# Shaping a minibinder against very short patch repair endonuclease

The target was a very short patch repair endonuclease from Verrucomicrobiota, a member of an enzyme family that nicks DNA at T:G mismatches.

Target sequence: MTDVFTKEKRSWVMSRIRGKDTKPEMLVRSILHSLGYRFTVNAQNNKRLPGKPDIVLPKWKTLVFVHGCFWHAHEGCAAFRLPKTRTEWWREKLGKNQVRDKANVHDLRKQGWNVVVVWECELSNVAKIEALTARLPYLIERRSMEYHFAAEEDVEYGLA

The site was a largely helical surface mixing charged and nonpolar side chains, and the binder was a 72-residue protein with two helices.

Starting binder sequence: SEENKIIRALTDVRDAGYVALARAQRLYRRVRRGAAGDSDPEELVAGLRDLIRALIRLLEVIEAYLERKAEQ

Predicted starting complex, target first:
Amino acid sequence: MTDVFTKEKRSWVMSRIRGKDTKPEMLVRSILHSLGYRFTVNAQNNKRLPGKPDIVLPKWKTLVFVHGCFWHAHEGCAAFRLPKTRTEWWREKLGKNQVRDKANVHDLRKQGWNVVVVWECELSNVAKIEALTARLPYLIERRSMEYHFAAEEDVEYGLA
Amino acid sequence: SEENKIIRALTDVRDAGYVALARAQRLYRRVRRGAAGDSDPEELVAGLRDLIRALIRLLEVIEAYLERKAEQ
Repeated sequence: MTDVFTKEKRSWVMSRIRGKDTKPEMLVRSILHSLGYRFTVNAQNNKRLPGKPDIVLPKWKTLVFVHGCFWHAHEGCAAFRLPKTRTEWWREKLGKNQVRDKANVHDLRKQGWNVVVVWECELSNVAKIEALTARLPYLIERRSMEYHFAAEEDVEYGLA
Repeated sequence: SEENKIIRALTDVRDAGYVALARAQRLYRRVRRGAAGDSDPEELVAGLRDLIRALIRLLEVIEAYLERKAEQ
């Protein structure tokens, strides 16, 4: 397992954050690459899977989704608030997204995929990115085939 | 809500825990190789302090929850 964070890597992350054109998926790809992971991002192949995952790590049978906190209604997130106008319309629309997201993850896990969700708020500053970087190898490289999805699944989606 | 406060405090402990562990593992490896610099222990100390702060906040949130529940 490579080192999680150095001063050089911290400086590199800061420069990527300051670049306003950096998409969240691209930052996650950069993190995975820095950790030594091999992955595919071919949109055509990824679109054949439920939920159309952003990143596939075939060696680890792992799918990574990069979720926007608003569109996927990240519960418990300080960055997520329902709009004050047309609030009930948005509540219903985002609720449908949450149901679809949960169903997709469930289906993928039933097919034997390890599913990892990265929220955009986890990419919002250097400290968050350091925590995500340290956490990703544990999420991706499970010690056994019986990885304990229940606890992380409940936390990841925040549904009661 | 109180549930949201608990979830956030737990998340902070989780995140700080992973960072502290990663820094501890790096220090361990570098000490064994004779390659540890002064910054390696300093970064671990900072990570441990962050974890301790997160744990204290979680404890306060849980104690407040239990106190309010006992008042019901």

At the outset, binder helix 1 lay across target A131, A134 and Y138, with salt bridges to target E122 and E130. All structures and outcomes here came from computer prediction, not laboratory measurement.

Every substitution was in the binder. Each design was built on the baseline, the best design up to that point, and its substitutions were carried forward only if it improved on that baseline.

## The margins of the interface

The first design made the substitution D40E at a helix 2 position with no stable target contact. Once it was in the sequence, predicted affinity was essentially unchanged. E40 also made no contact, although binder L21 now touched target F149. Lengthening an acid away from the target apparently mattered little.

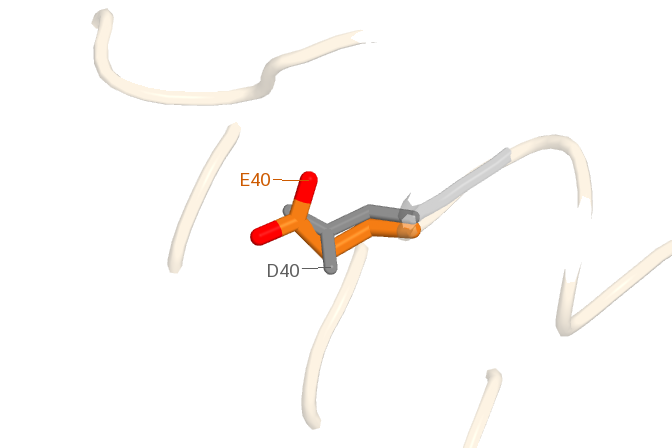
D40E, with the old binder laid onto the new pose and no target residue near enough to draw; close-ups show old side chains in gray, new ones in orange and target residues in blue. These views use one predicted model apiece and draw its polar contacts as dashes; the discussion ignores those that don't recur across predictions.

R26K replaced a helix 1 arginine that lay against target D3 and hydrogen-bonded to the backbone of target F5. Carrying it, the binder was predicted to bind like the baseline. K26 exchanged the hydrogen bond for a salt bridge to D3, and a shift in pose brought binder L21 against target Y138, M145 and F149. The gains may have offset the loss.

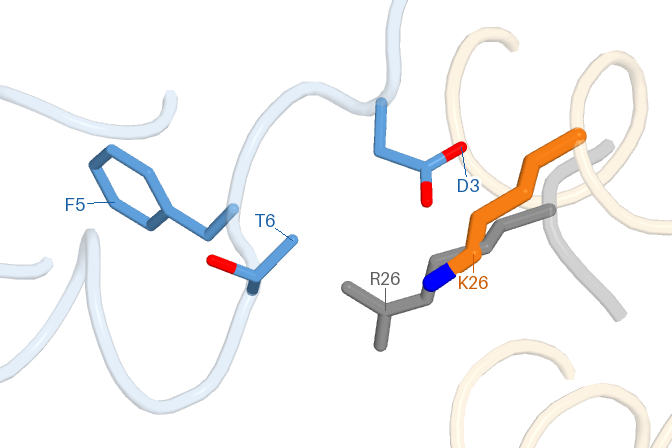
R26K beside target D3, F5 and T6.

N4A shortened a helix 1 residue that grazed target G76, while L59I altered a helix 2 residue with no lasting contact. For this pair, the computed verdict on binding was neutral. Neither new side chain engaged the target, suggesting that little had been at stake.

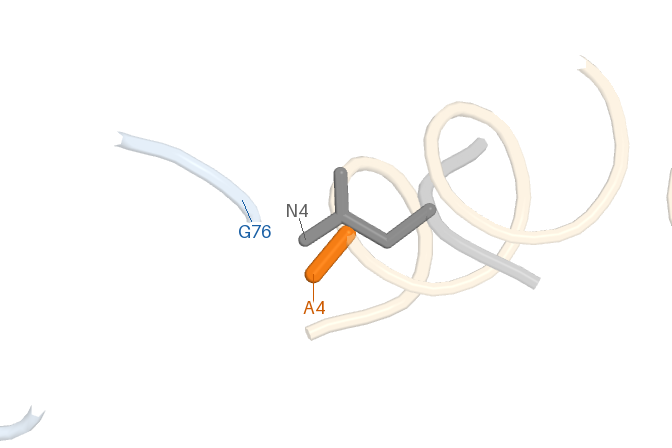
N4A near target G76.

## The central face of helix 1

D15G removed the side chain that rested on target A131. Judged against the baseline, this variant's predicted hold on the target was far looser. No reliable binding pose emerged. Glycine gives up both packing and charge, and it also favors helix less, so several causes were possible.

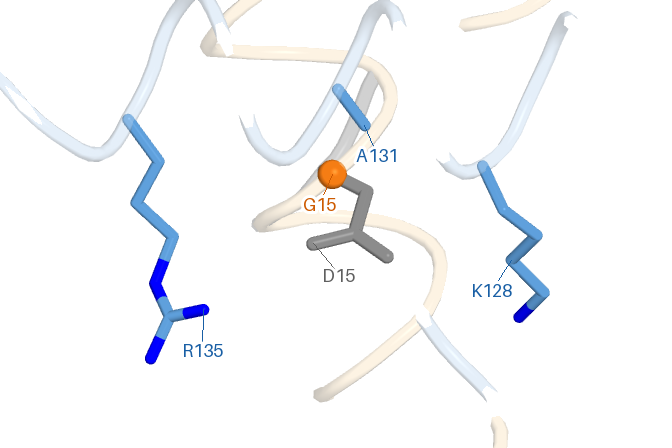
D15G laid onto the earlier pose, with target K128, A131 and R135.

The next design combined R14A with R26N. Binder R14 had formed a salt bridge with target E122 and packed against target R135 despite their like charges, while R26 had contacted target D3 and F5. The modelled complex was likely looser than the baseline's, and its arrangement was uncertain. Losing two long cations near target acids was a plausible cause, but their shares could not be separated.

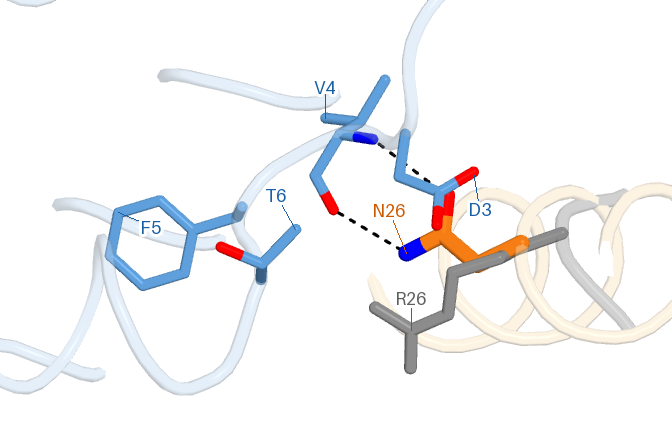
R26N with target D3, V4, F5 and T6.

L21I changed a residue that brushed target Y138, and R23E reversed the charge of one that paired with target E130 while lying near target R10. Taken together, they appeared in the prediction to disfavor binding. The binder could not be placed with confidence. E23 might have suited R10 but would have faced a like charge in E130, and the β-branched I21 may also have strained the helix.

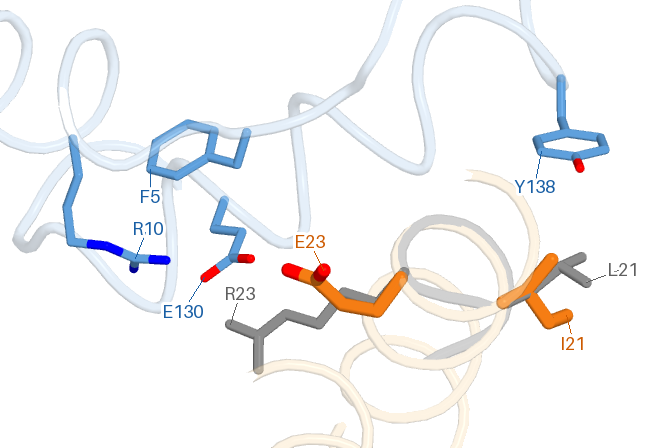
R23E and L21I laid onto the earlier pose, with target F5, R10, E130 and Y138.

Y18Q and V19H altered adjacent packing residues: Y18 had covered target A134, R135 and Y138, and V19 had rested on target E130 and A131. With both in the sequence, expected affinity was much lower. No dependable pose was found. Small target alanines leave a shallow nonpolar surface, which the more polar replacements probably covered poorly.

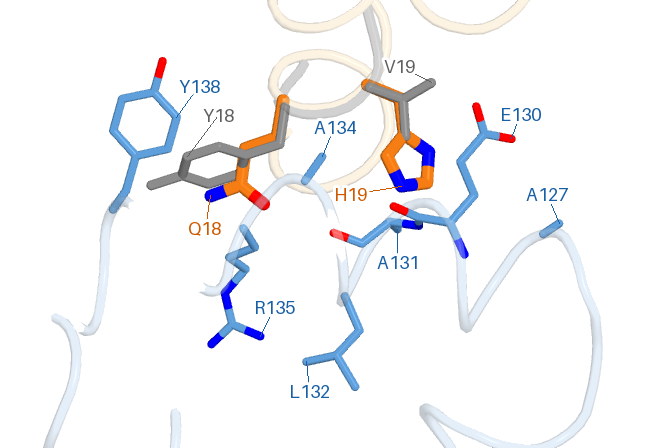
Y18Q and V19H laid onto the earlier pose, with target residues including E130, A131, A134, R135 and Y138.

R8V replaced an arginine that skimmed the target's G76–A78 loop, and V19A trimmed the valine on target E130 and A131. Carrying both, the binder was predicted to bind far worse than the baseline. Its placement was again unresolved. V19 had the closer contacts and had now been changed in two unfavorable designs, making it the likelier cause, though neither design isolated it.

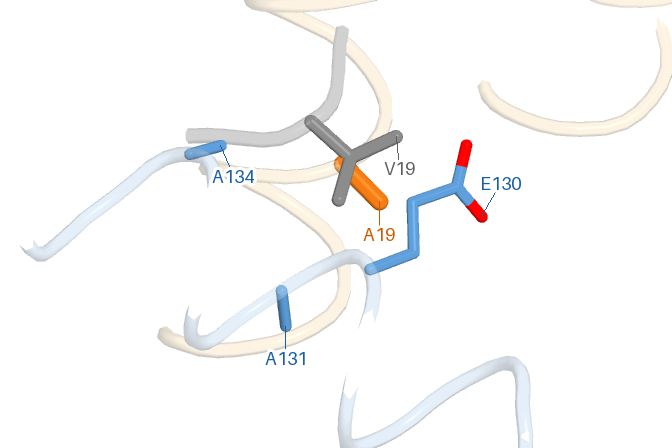
V19A with target E130, A131 and A134.

D15S revisited the aspartate on target A131, alongside R23K at the salt bridge to target E130. Here the computed verdict on binding was strongly unfavorable, and no trustworthy pose resulted. Lysine preserved the charge at 23 whereas serine removed it at 15. Given the D15G result, suspicion fell on D15S, without clearing R23K.

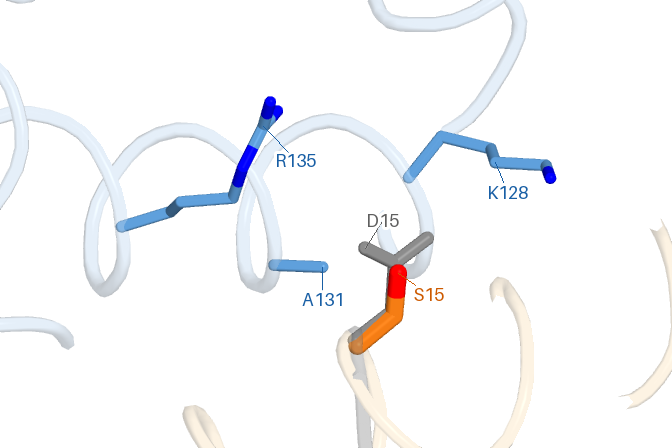
D15S laid onto the earlier pose, with target K128, A131 and R135.

R8K changed only the residue lightly touching target G76, C77 and A78. Against the baseline, its modelled hold was neither firmer nor looser. K8 lost steady contact with the loop, but the pose shifted, placing binder L21 on target M145 and F149 and binder Q25 on F149. Arginine itself therefore seemed dispensable here.

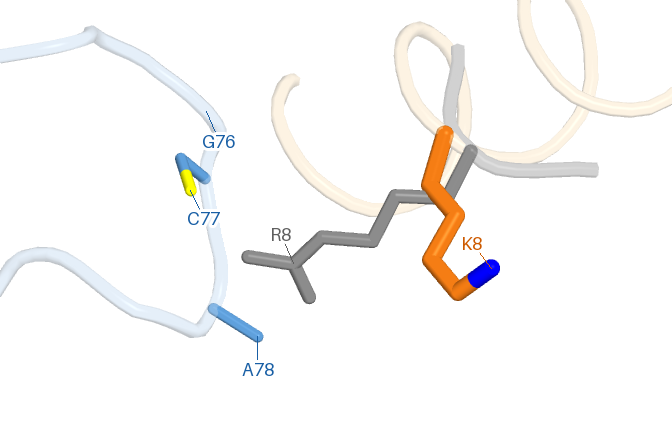
R8K beside target G76, C77 and A78.

D15E kept the charge of the residue on target A131 but added one methylene group. The resulting complex was predicted to be far looser than the baseline's. No convincing pose was obtained, so charge alone was evidently insufficient. With glycine, serine and glutamate all faring poorly, the likely requirement was a carboxylate with aspartate's short reach.

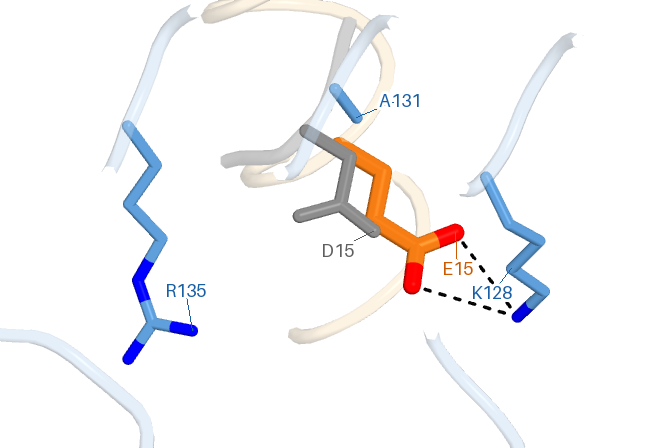
D15E with target K128, A131 and R135.

## The later turns of helix 1 and their neighbors

L10A and V31L changed two helix 1 residues, neither in steady contact with the target. Taken as a pair, they appeared to favor binding in the model, and this design became the baseline. A10 and L31 made no stable contact either, but the pose moved, bringing binder L21 onto target M145 and F149 and binder Q25 onto F149. Similar contacts had accompanied the neutral R8K, so they did not explain the gain. A change in the binder's own helix stability or packing was possible.

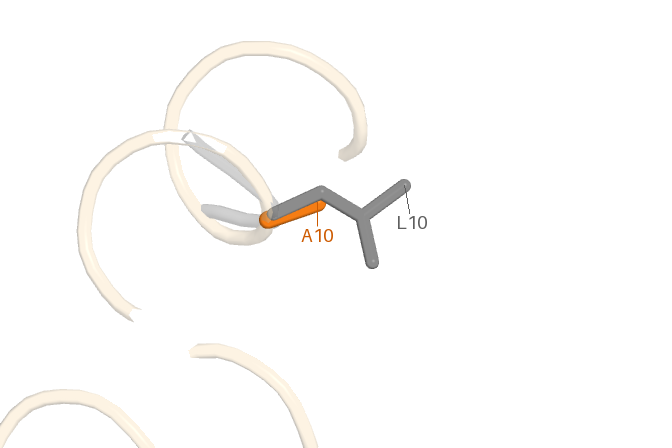
L10A, with the old binder laid onto the new pose and no target residue within drawing range.

Q25L and R26V came next. In the new baseline, Q25 hydrogen-bonded to target Y138 and the backbone of target H148 and packed against F149, while R26 no longer had a steady partner. Once both substitutions were present, predicted affinity was lower. L25 only grazed Y138, and V26 only grazed target V4 and F5. The pose shifted, and binder L21 lost M145 and F149, while binder Y28 lost F149. Leucine's inability to make glutamine's hydrogen bonds probably contributed.

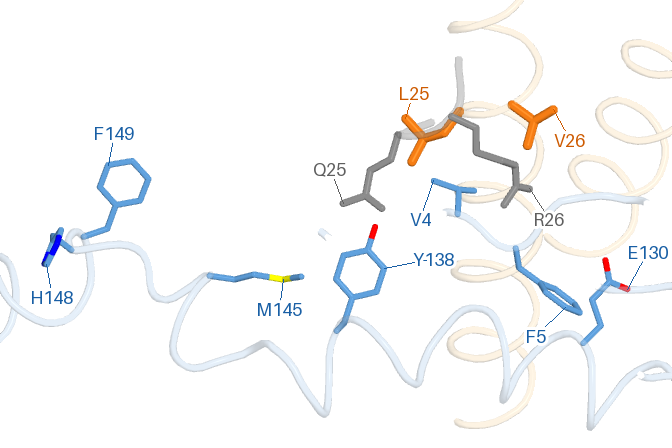
Q25L and R26V among target V4, F5, E130, Y138, M145, H148 and F149.

Y18E put an acid in place of the ring on target A134, R135 and Y138, while R33Y changed a residue then without a stable contact. Carrying these, the binder was expected to bind much worse than the baseline. It had no well-defined pose. As in the Y18Q design, loss of aromatic packing was the likely problem, and any attraction to R135 was apparently not enough.

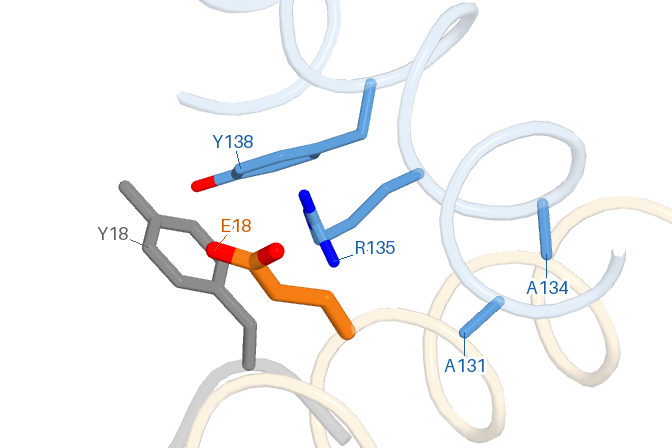
Y18E with target A131, A134, R135 and Y138.

G34R replaced a glycine at the end of helix 1 that made no lasting target contact. The computed verdict on binding was strongly favorable, and G34R joined L10A and V31L in the baseline. R34 had no steady partner itself, but the pose shifted. Binder Y18 reached target M145, and helix 2 residues R49 and I52 packed on target F149. Binder L21 left M145 and F149, and binder R29 stopped packing on target E152. The effect seemed indirect: arginine may have steadied the helix end or added attraction toward the target's acidic C-terminal region.

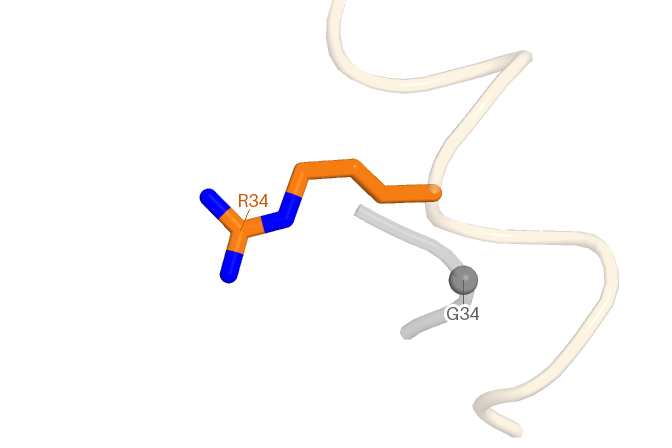
G34R, with the old binder laid onto the new pose and no target residue close enough to show.

R33K altered the neighboring arginine, which now formed a salt bridge with target E156. Judged against the baseline, the variant's predicted hold was far looser. K33 kept the charge but made no stable contact. The bridge probably depended on arginine's longer reach and broad guanidinium group.

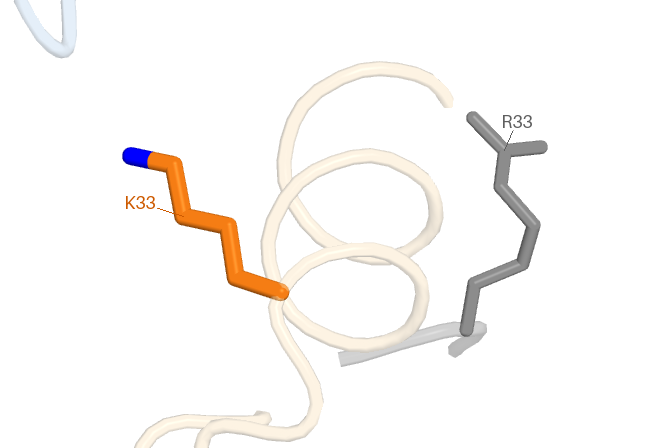
R33K, with the old binder laid onto the new pose and no target residue near enough to appear.

R32H replaced the arginine paired with target E153. The modelled complex was likely much looser than the baseline's. H32, shorter and mostly uncharged, found no partner. The pose shifted: binder L21 regained target M145, but binder R29 lost its salt bridge to target E152, and binder R49 and I52 left F149. The R32 bridge may thus have helped position both helices.

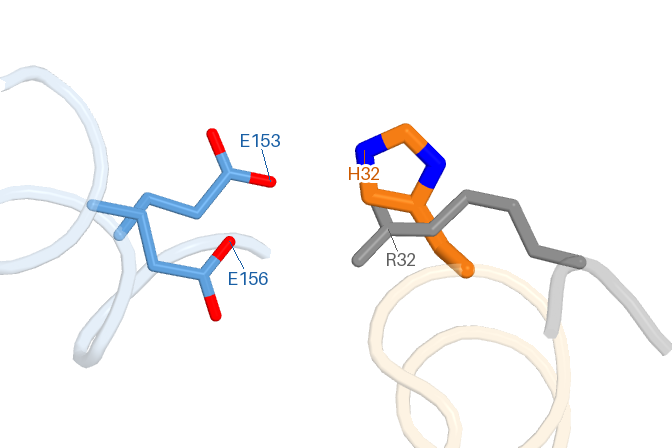
R32H with target E153 and E156.

## The packing surface of both helices

Y18W enlarged the ring on target A134, R135, Y138 and M145, while I56M replaced a helix 2 residue that also packed on M145. Taken together, they appeared in the prediction to disfavor binding strongly. W18 kept tyrosine's partners and added A131, but M56 lost steady contact. Binder L21 and R29 gained packing on target M145 and E152, respectively, while binder Y28, R49 and I52 all lost F149. Either the bulkier ring or the more flexible methionine could have disturbed the fit.

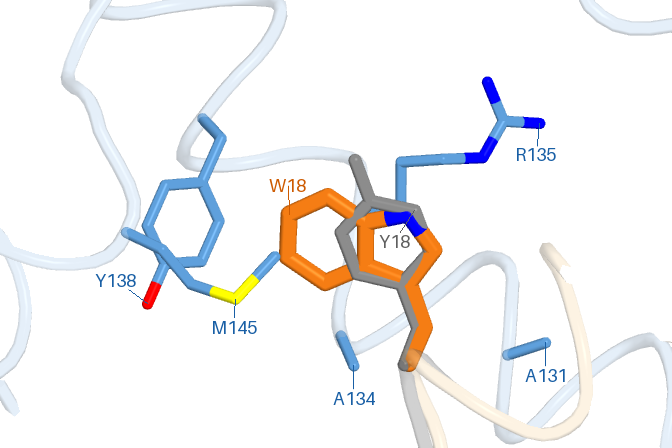
Y18W with target A131, A134, R135, Y138 and M145.

## What the target asks of a binder

The best design overall carried L10A, V31L and G34R. It was predicted to bind far better than the starting binder, with a confidently modelled interface, although none of the three new side chains steadily touched the target.

Final binder sequence: SEENKIIRAATDVRDAGYVALARAQRLYRRLRRRAAGDSDPEELVAGLRDLIRALIRLLEVIEAYLERKAEQ

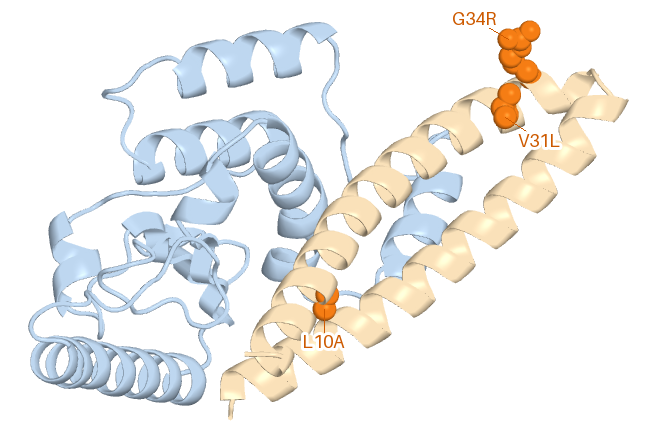
The final complex, with the target in pale blue, the binder in pale orange and side chains differing from the start as orange spheres.

At the center, the predictions favored aspartate at binder position 15, which in the final model packed on target A131 and paired with K128. They also favored tyrosine at 18 and valine at 19 over the target's alanine-rich surface, though these two were only changed in combination with other residues. Binder R14 and R23 flanked them, pairing with target E122 and E130.

Toward the target's C terminus, the predictions favored arginines at binder positions 32 and 33 for target E153 and E156, with R29 meeting E152 and arginine in place of glycine at 34. Binder Y28, R49 and I52 covered target F149, while I56 and L59 covered M145.

The changes to avoid, on these predictions, were shortening or lengthening D15, replacing R32 or R33 with shorter side chains, and disturbing the packing around Y18, V19 or target F149. Conservative substitutions were tolerated at binder positions 8, 26 and 40, but at 15 and 33, matching the charge was not enough.